Substitutions in a nanobody against a Methylobacterium DUF6894 protein

The target is a DUF6894 domain-containing protein from Methylobacterium: MPRYFFDVHDGGPDVDDTGTELAGPDEAYAKAKSLLPNIAREDIPKGGDQSTFTVLVRDEDDYPVYSATLTYSGVRLQR

The starting nanobody, numbered sequentially along the chain, is: EVQLVESGGGLVQPGGSLRLSCAASGFTFSKYIMYWVRQAPGKGLEWVATIYNDPSVTYYVDSVKGRFTISRDNAKKSLYLQMNSLRAEDTAVYYCARGKGRGGRRRRRGRDFMYRGQGTLVTVSS

Structure prediction before any mutation:
Amino acid sequence: MPRYFFDVHDGGPDVDDTGTELAGPDEAYAKAKSLLPNIAREDIPKGGDQSTFTVLVRDEDDYPVYSATLTYSGVRLQR
Amino acid sequence: EVQLVESGGGLVQPGGSLRLSCAASGFTFSKYIMYWVRQAPGKGLEWVATIYNDPSVTYYVDSVKGRFTISRDNAKKSLYLQMNSLRAEDTAVYYCARGKGRGGRRRRRGRDFMYRGQGTLVTVSS
């Protein structure tokens, strides 16, 4: 089965050196989409008012094949 | 053997520009994710930018977004950092880095850059 690598960028590089065997690219895209909300759920409460989370999928040749980004922006309103 | 040689540092006034270069040898340059990292006086090592084998895929620390541009020339085995609108807080030794191989993705996030050159000093001062 092809192997895919799921890098996380959430204020610094977290490059996946292990990878995951998946049946094909559609399964890799689905895994990236599922990882992103889990990262945000854990990390948004710990961070400030601005957060950007990116999952980048690489194939076995280390070429990027998919990127998904989630952006959190909070604004402290005056009153 | 893996070798990375940085150049292009110097003294520059705030608002100025510099272009750093890194010459790579001893590995298949086009196959590796490359980084710029820096170390300010009295501080730890800070990740600045990442570029993938696909040179269109880049990431930056928030403090340099819009001012710095990482690029690479795979034919020349060279990595670059264009630094514009320089500020005093950008003063640091800048290192070209290649990531460690497979097997350990969280050993020292932002600090686990196995191969670095000697660095090139950038001083931003009036």

All structures and binding outcomes here are predicted, not measured.

The first mutant is G99L, in the nanobody's CDR3. The starting design has no reliable placement on the target, so G99 has no assignable partner. The mutant is predicted to associate less readily than the parent sequence and is dropped. Its placement is also uncertain, leaving no contacts to explain the decline.

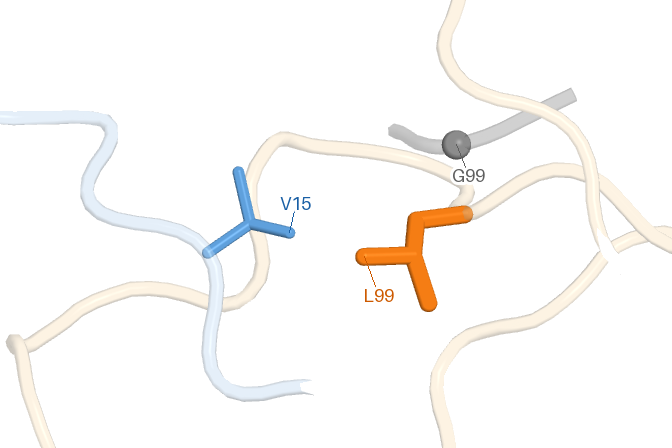
G99L near target V15, with the old side chain gray, the new one orange and target residues blue. Throughout, dashed lines are the polar contacts of just the one model drawn; the text follows the consensus of the predictions, so the two can differ.

Y52F+Y59E removes a hydroxyl from one CDR2 tyrosine and replaces another with an acid; neither has defined contacts. In silico, affinity declines relative to the parent sequence, so both tyrosines stay. The complex remains unresolved, and the effects of the two substitutions cannot be separated.

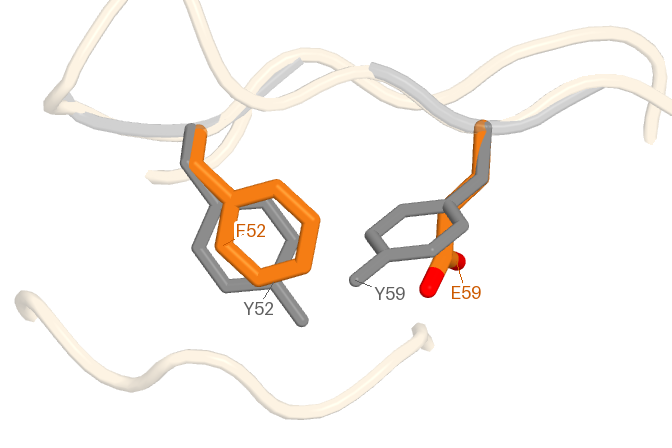
Y52F+Y59E, with the old binder overlaid on the new pose and no target residue near enough to draw.

K100N+F113I takes a charge and an aromatic ring out of CDR3, again at positions without known partners. Computed against the parent sequence, the outcome is negative for binding, and the pair is discarded. No dependable binding mode emerges to suggest why.

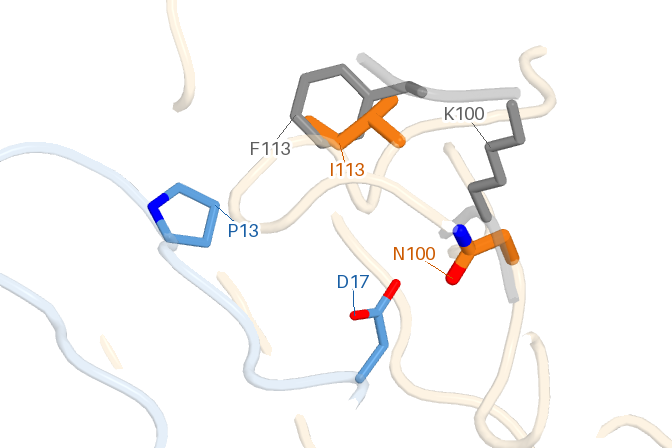
K100N+F113I with target P13 and D17.

R102Y+R105I exchanges two CDR3 arginines, whose contacts are undefined, for uncharged side chains. After this change, predicted affinity is lower, and the arginines are retained. Losing positive charge could be costly against an acidic target, but with the mutant's position unsettled, that is only a guess.

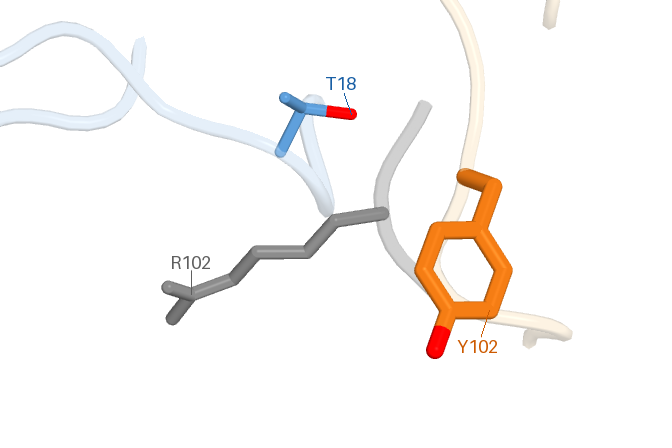
R102Y near target T18, with the old binder overlaid on the new pose.

D54K reverses the charge of a CDR2 residue with no established partner. Following this substitution, the nanobody is predicted to bind about as strongly as before, and the parent sequence stands. The model still cannot place it with confidence.

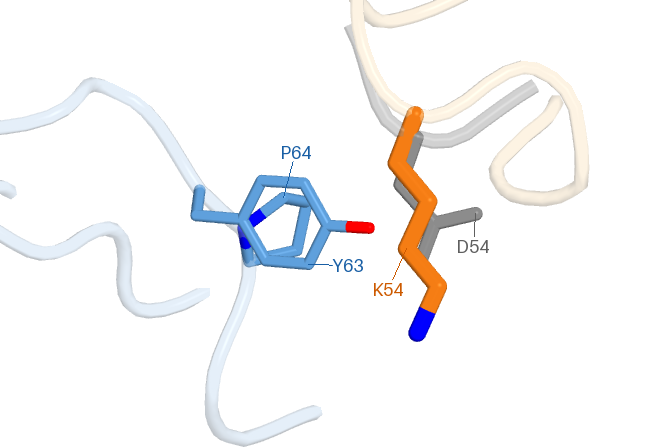
D54K with target Y63 and P64.

Y35D+G103A replaces a CDR1 ring with a short acid and adds a methyl group in CDR3. Neither original residue can be assigned a contact. The mutant is expected to associate less readily than the parent sequence and is set aside. Its docking is too uncertain to supply a reason.

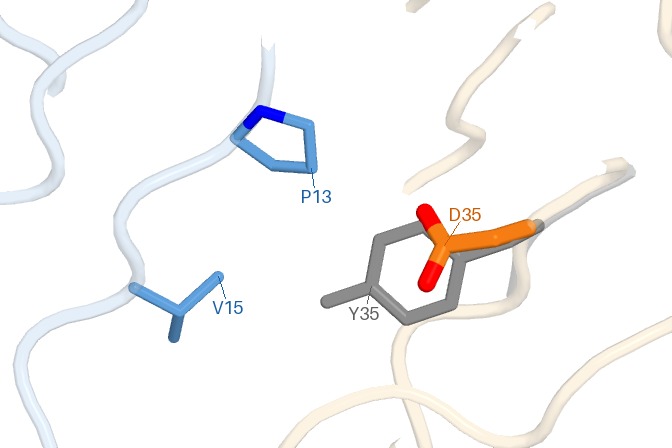
Y35D with target P13 and V15.

G103R+R111L adds an arginine at one CDR3 position and removes one at another, both without defined partners. In silico, affinity improves over the parent sequence, and this mutant becomes the new parent. The nanobody now adopts a credible pose, with its L111 against target P13, while its R103 makes no persistent contact. Leucine suits the nonpolar face of a proline ring and may help seat the loop. Net charge is unchanged, so the placement of side chains probably matters here, though neither substitution is tested alone.

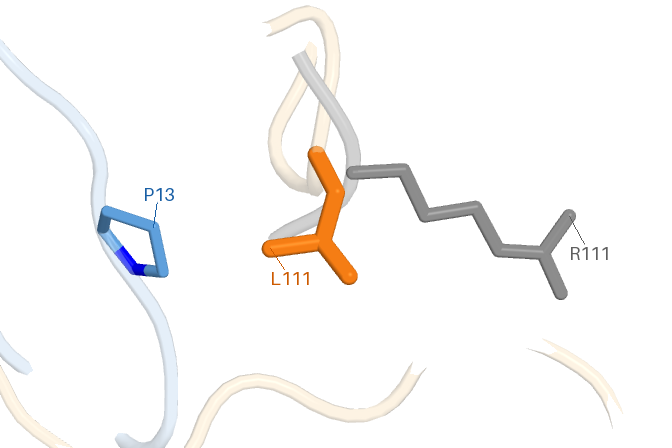
R111L beside target P13.

D54K is tried in this background, where the nanobody's D54 rests against target P64. The computed outcome is positive for binding, and K54 joins the parent sequence. The lysine lies against both Y63 and P64 of the target. Elsewhere, binder R102 gains contact with target D17 and the backbone of binder R106 hydrogen-bonds to target T18, while binder N53 loses its packing against target D62. Lysine's longer chain probably covers more of this loop, and its charge should suit the neighboring target D61 and D62. The same substitution made little difference earlier, which suggests that it pays only once the nanobody is seated.

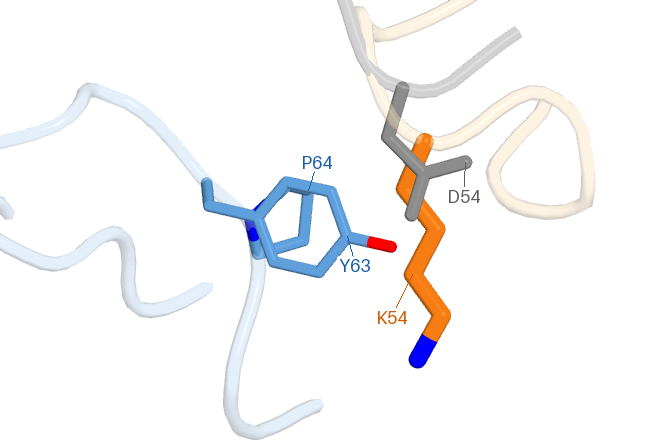
D54K beside target Y63 and P64.

Y59H alters a CDR2 tyrosine that lies across target strand residues H9 and T54. After this substitution, predicted affinity is far lower, and Y59 is kept. The mutant no longer has a well-defined pose. Histidine is aromatic too, but it is smaller and more polar, and probably cannot cover this patch as tyrosine does. Because this is a single substitution, the loss can be assigned to position 59.

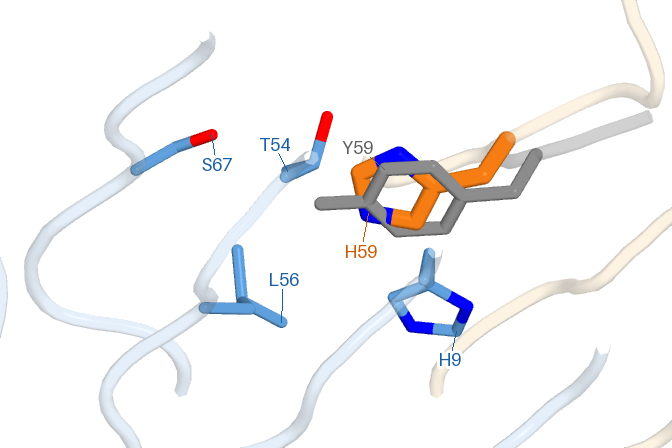
Y59H with target H9, T54, L56 and S67.

K54N+L111G shortens the lysine that meets target Y63 and P64 and removes the leucine side chain that meets target P13. Following these changes, the nanobody is predicted to bind much more weakly, so neither is adopted. Its placement becomes uncertain again. Stripping packing from separate target loops at once is a plausible cause, although the share of each is unknown.

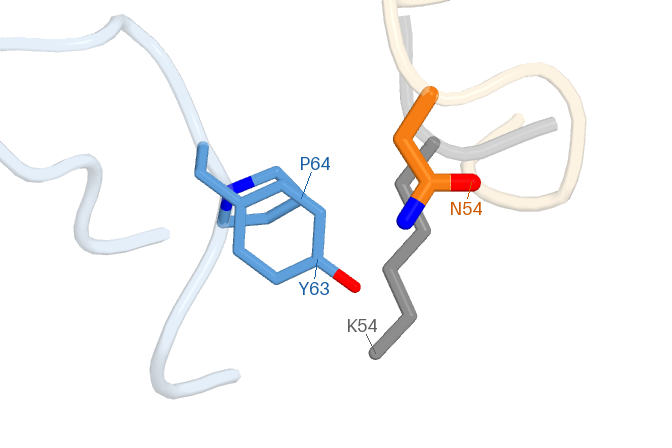
K54N beside target Y63 and P64.

I33E+G104N changes a CDR1 isoleucine that grazes target D7 and R58 and a CDR3 glycine that just reaches target D17. The mutant is predicted to associate less readily than the parent sequence and is dropped. Its E33 only brushes target V15, and its N104 remains at the edge of target D17. Binder W47 and T50 pick up contacts with target H9, but binder Y52 loses its hydrogen bond to that histidine and its packing against target P64. Binder N53 also loses its hydrogen bond to the backbone of target D62. An acid near target D7 may be unwelcome, shifting CDR2 into a poorer fit.

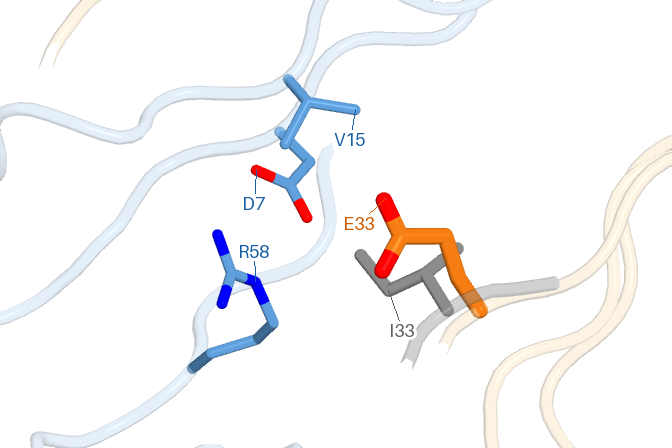
I33E with target D7, V15 and R58.

G99L+M114F enlarges two CDR3 residues: a glycine with no lasting target contact and a methionine that leans on target P13. Computed against the parent sequence, the outcome is strongly positive for binding, and both substitutions are carried forward. L99 now packs against target V15, whereas F114 only skims target P13. Binder R105 also comes near the like-charged target R3, evidently at a tolerable cost. The hydrophobic pairing of leucine and valine is an attractive explanation, but G99L alone was unfavorable in the starting design. It may need an established pose, or F114 may contribute in a way its contacts do not reveal.

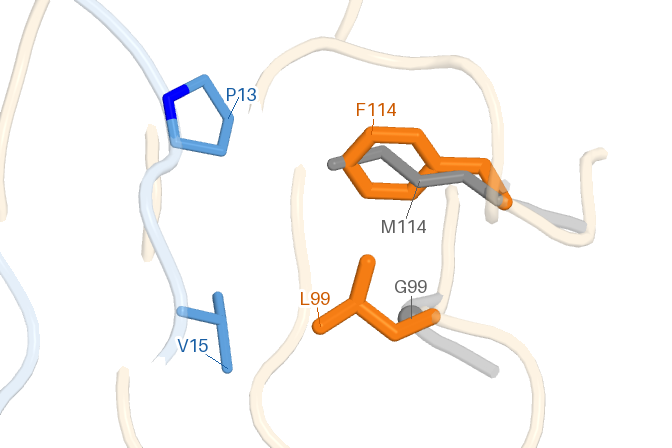
G99L+M114F with target P13 and V15.

Y52F+R106S involves both CDR2 and CDR3. Binder Y52 hydrogen-bonds to target D7 and H9 while nestling among target H9, L56, R58 and P64, and the backbone of binder R106 bonds to target T18. After the change, predicted affinity is much lower, and the parent sequence stays. F52 still meets target L56, R58 and P64 but makes no hydrogen bonds, and S106 has only glancing contact with target D17 and T18. Binder V57 leaves target L56. New contacts from binder W47 and T50 to target H9, and from binder Y59 to target S67, do not compensate. The missing tyrosine hydroxyl is a likely cause, though R106S may share the blame.

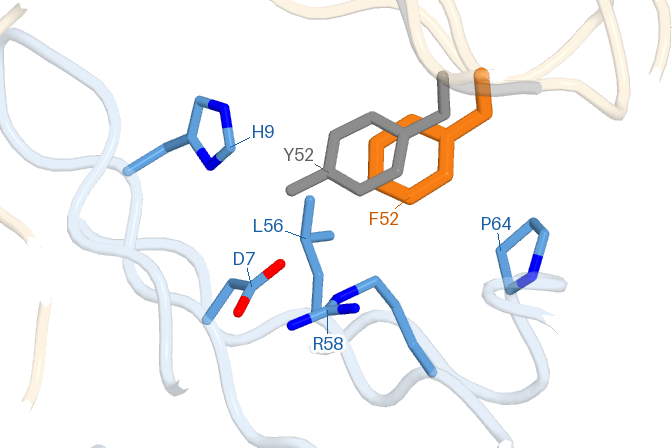
Y52F among target D7, H9, L56, R58 and P64.

K54G+R102S removes the lysine lying along target Y63 and P64, together with an arginine that rests on target F5 and forms a salt bridge with target D62. Following this, the nanobody is modelled to bind more weakly, and the pair is rejected. G54 scarcely reaches its former partners, S102 holds no stable contact, and binder N53 loses its bond to the target D62 backbone. Binder R103 takes over the contacts with target F5 and D62, but in doing so approaches the positive target R58, while binder R105 moves away from target R3. The stand-in arginine may soften the loss, but it does not replace the packing at position 54.

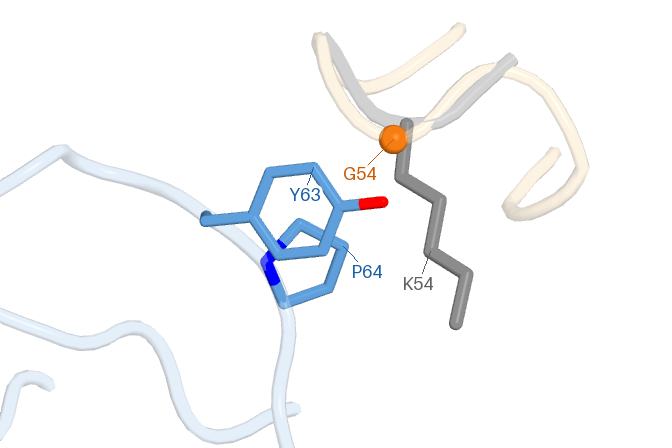
K54G beside target Y63 and P64.

I33R+R106L replaces the isoleucine at the fringe of target D7 and R58 and the arginine whose backbone bonds to target T18. The mutant is predicted to associate far less readily than the parent sequence and is discarded. No trustworthy pose remains to show why. Arginine at 33 could crowd or repel target R58. Both charges tried there accompany a loss, as do both replacements of binder R106, but always alongside another substitution.

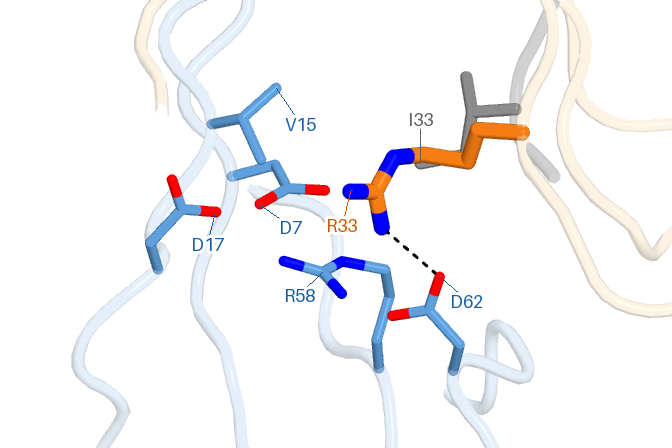
I33R with target D7, V15, D17, R58 and D62.

R105K+G110S acts on a stretch of CDR3 that binds through its main chain. Binder R105 sits near target R3 and makes a backbone hydrogen bond to target T18, while binder G110 pairs backbone to backbone with target P13. The mutant is expected to associate less readily than the parent sequence and is not kept. K105 gains main-chain bonding with target D17 and T18, and binder I33 settles against target R58. However, S110 loses hold of the target, binder Y35 and L111 come off target P13, and binder R108 loses its packing against target D17. Glycine at 110 may permit a backbone shape that serine disfavors, which would account for the losses around the proline.

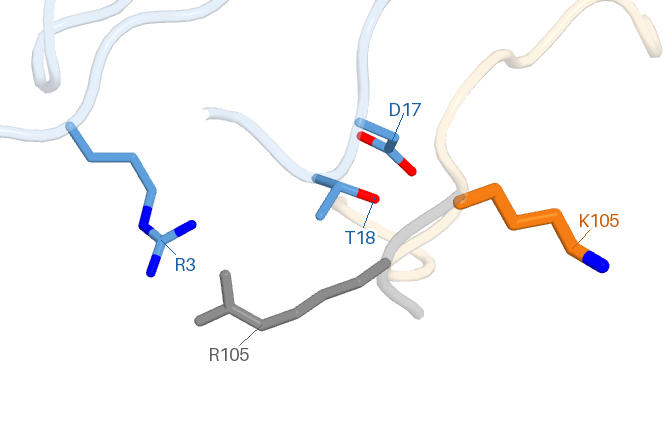
R105K with target R3, D17 and T18.

Y52V puts a small branched side chain in place of the CDR2 tyrosine that bonds to target D7 and H9 and fits against target L56, R58 and P64. In silico, affinity falls steeply relative to the parent sequence, so Y52 stays. The mutant cannot be docked reliably. Valine has neither the ring's reach nor the hydroxyl, and this single substitution supports Y52 as an anchor of the interface.

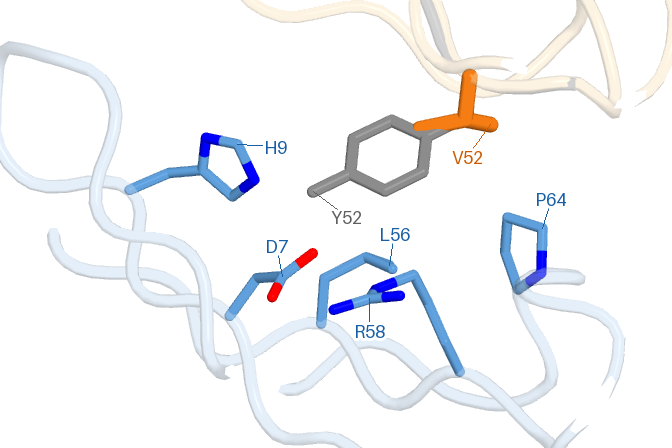
Y52V overlaid on the earlier design's pose, with target D7, H9, L56, R58 and P64.

The best design overall carries D54K+G99L+G103R+R111L+M114F. It has a confidently modelled interface and is predicted to bind far better than the starting nanobody. Its sequence is: EVQLVESGGGLVQPGGSLRLSCAASGFTFSKYIMYWVRQAPGKGLEWVATIYNKPSVTYYVDSVKGRFTISRDNAKKSLYLQMNSLRAEDTAVYYCARLKGRRGRRRRRGLDFFYRGQGTLVTVSS

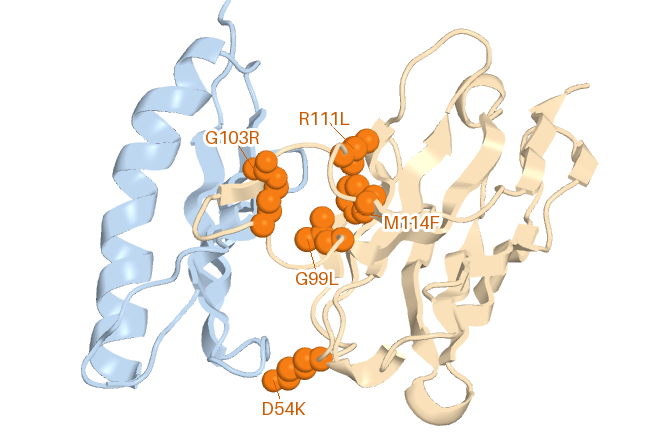
The whole final complex, with the target pale blue, the binder pale orange and side chains that differ from the start as orange spheres.

The predictions favor a binder that meets the target's strands with CDR2 tyrosines. Binder Y52 supplies a ring for the patch formed by target H9, L56, R58 and P64, and hydrogen bonds for target D7 and H9, while binder Y59 covers target H9 and T54. Next to them, binder N53 bonds to the backbone of target D62, and binder V57 touches target L56 and P64. Once the nanobody is seated, lysine at 54 suits target Y63 and P64 better than aspartate does.

Around target P13 and V15, the models favor hydrophobic side chains. Binder Y35, W47 and L111 gather on the proline, with G110 bonding to its backbone, and binder L99 meets the valine, although each leucine's gain comes in a paired substitution. The acidic surface is matched by CDR3 arginines: binder R102 pairs with target D62, binder R107 and R109 with target D14, and binder R108 with target D17. The backbone at binder positions 105 and 106 holds target T18.

The clearest changes to avoid are smaller side chains at binder positions 52 and 59. On the less direct evidence of paired substitutions, the predictions also disfavor losing the hydroxyl at 52, placing a charge at 33, trimming 54 or 111, giving up the glycine at 110, and exchanging the arginines at 102 or 106 for neutral residues.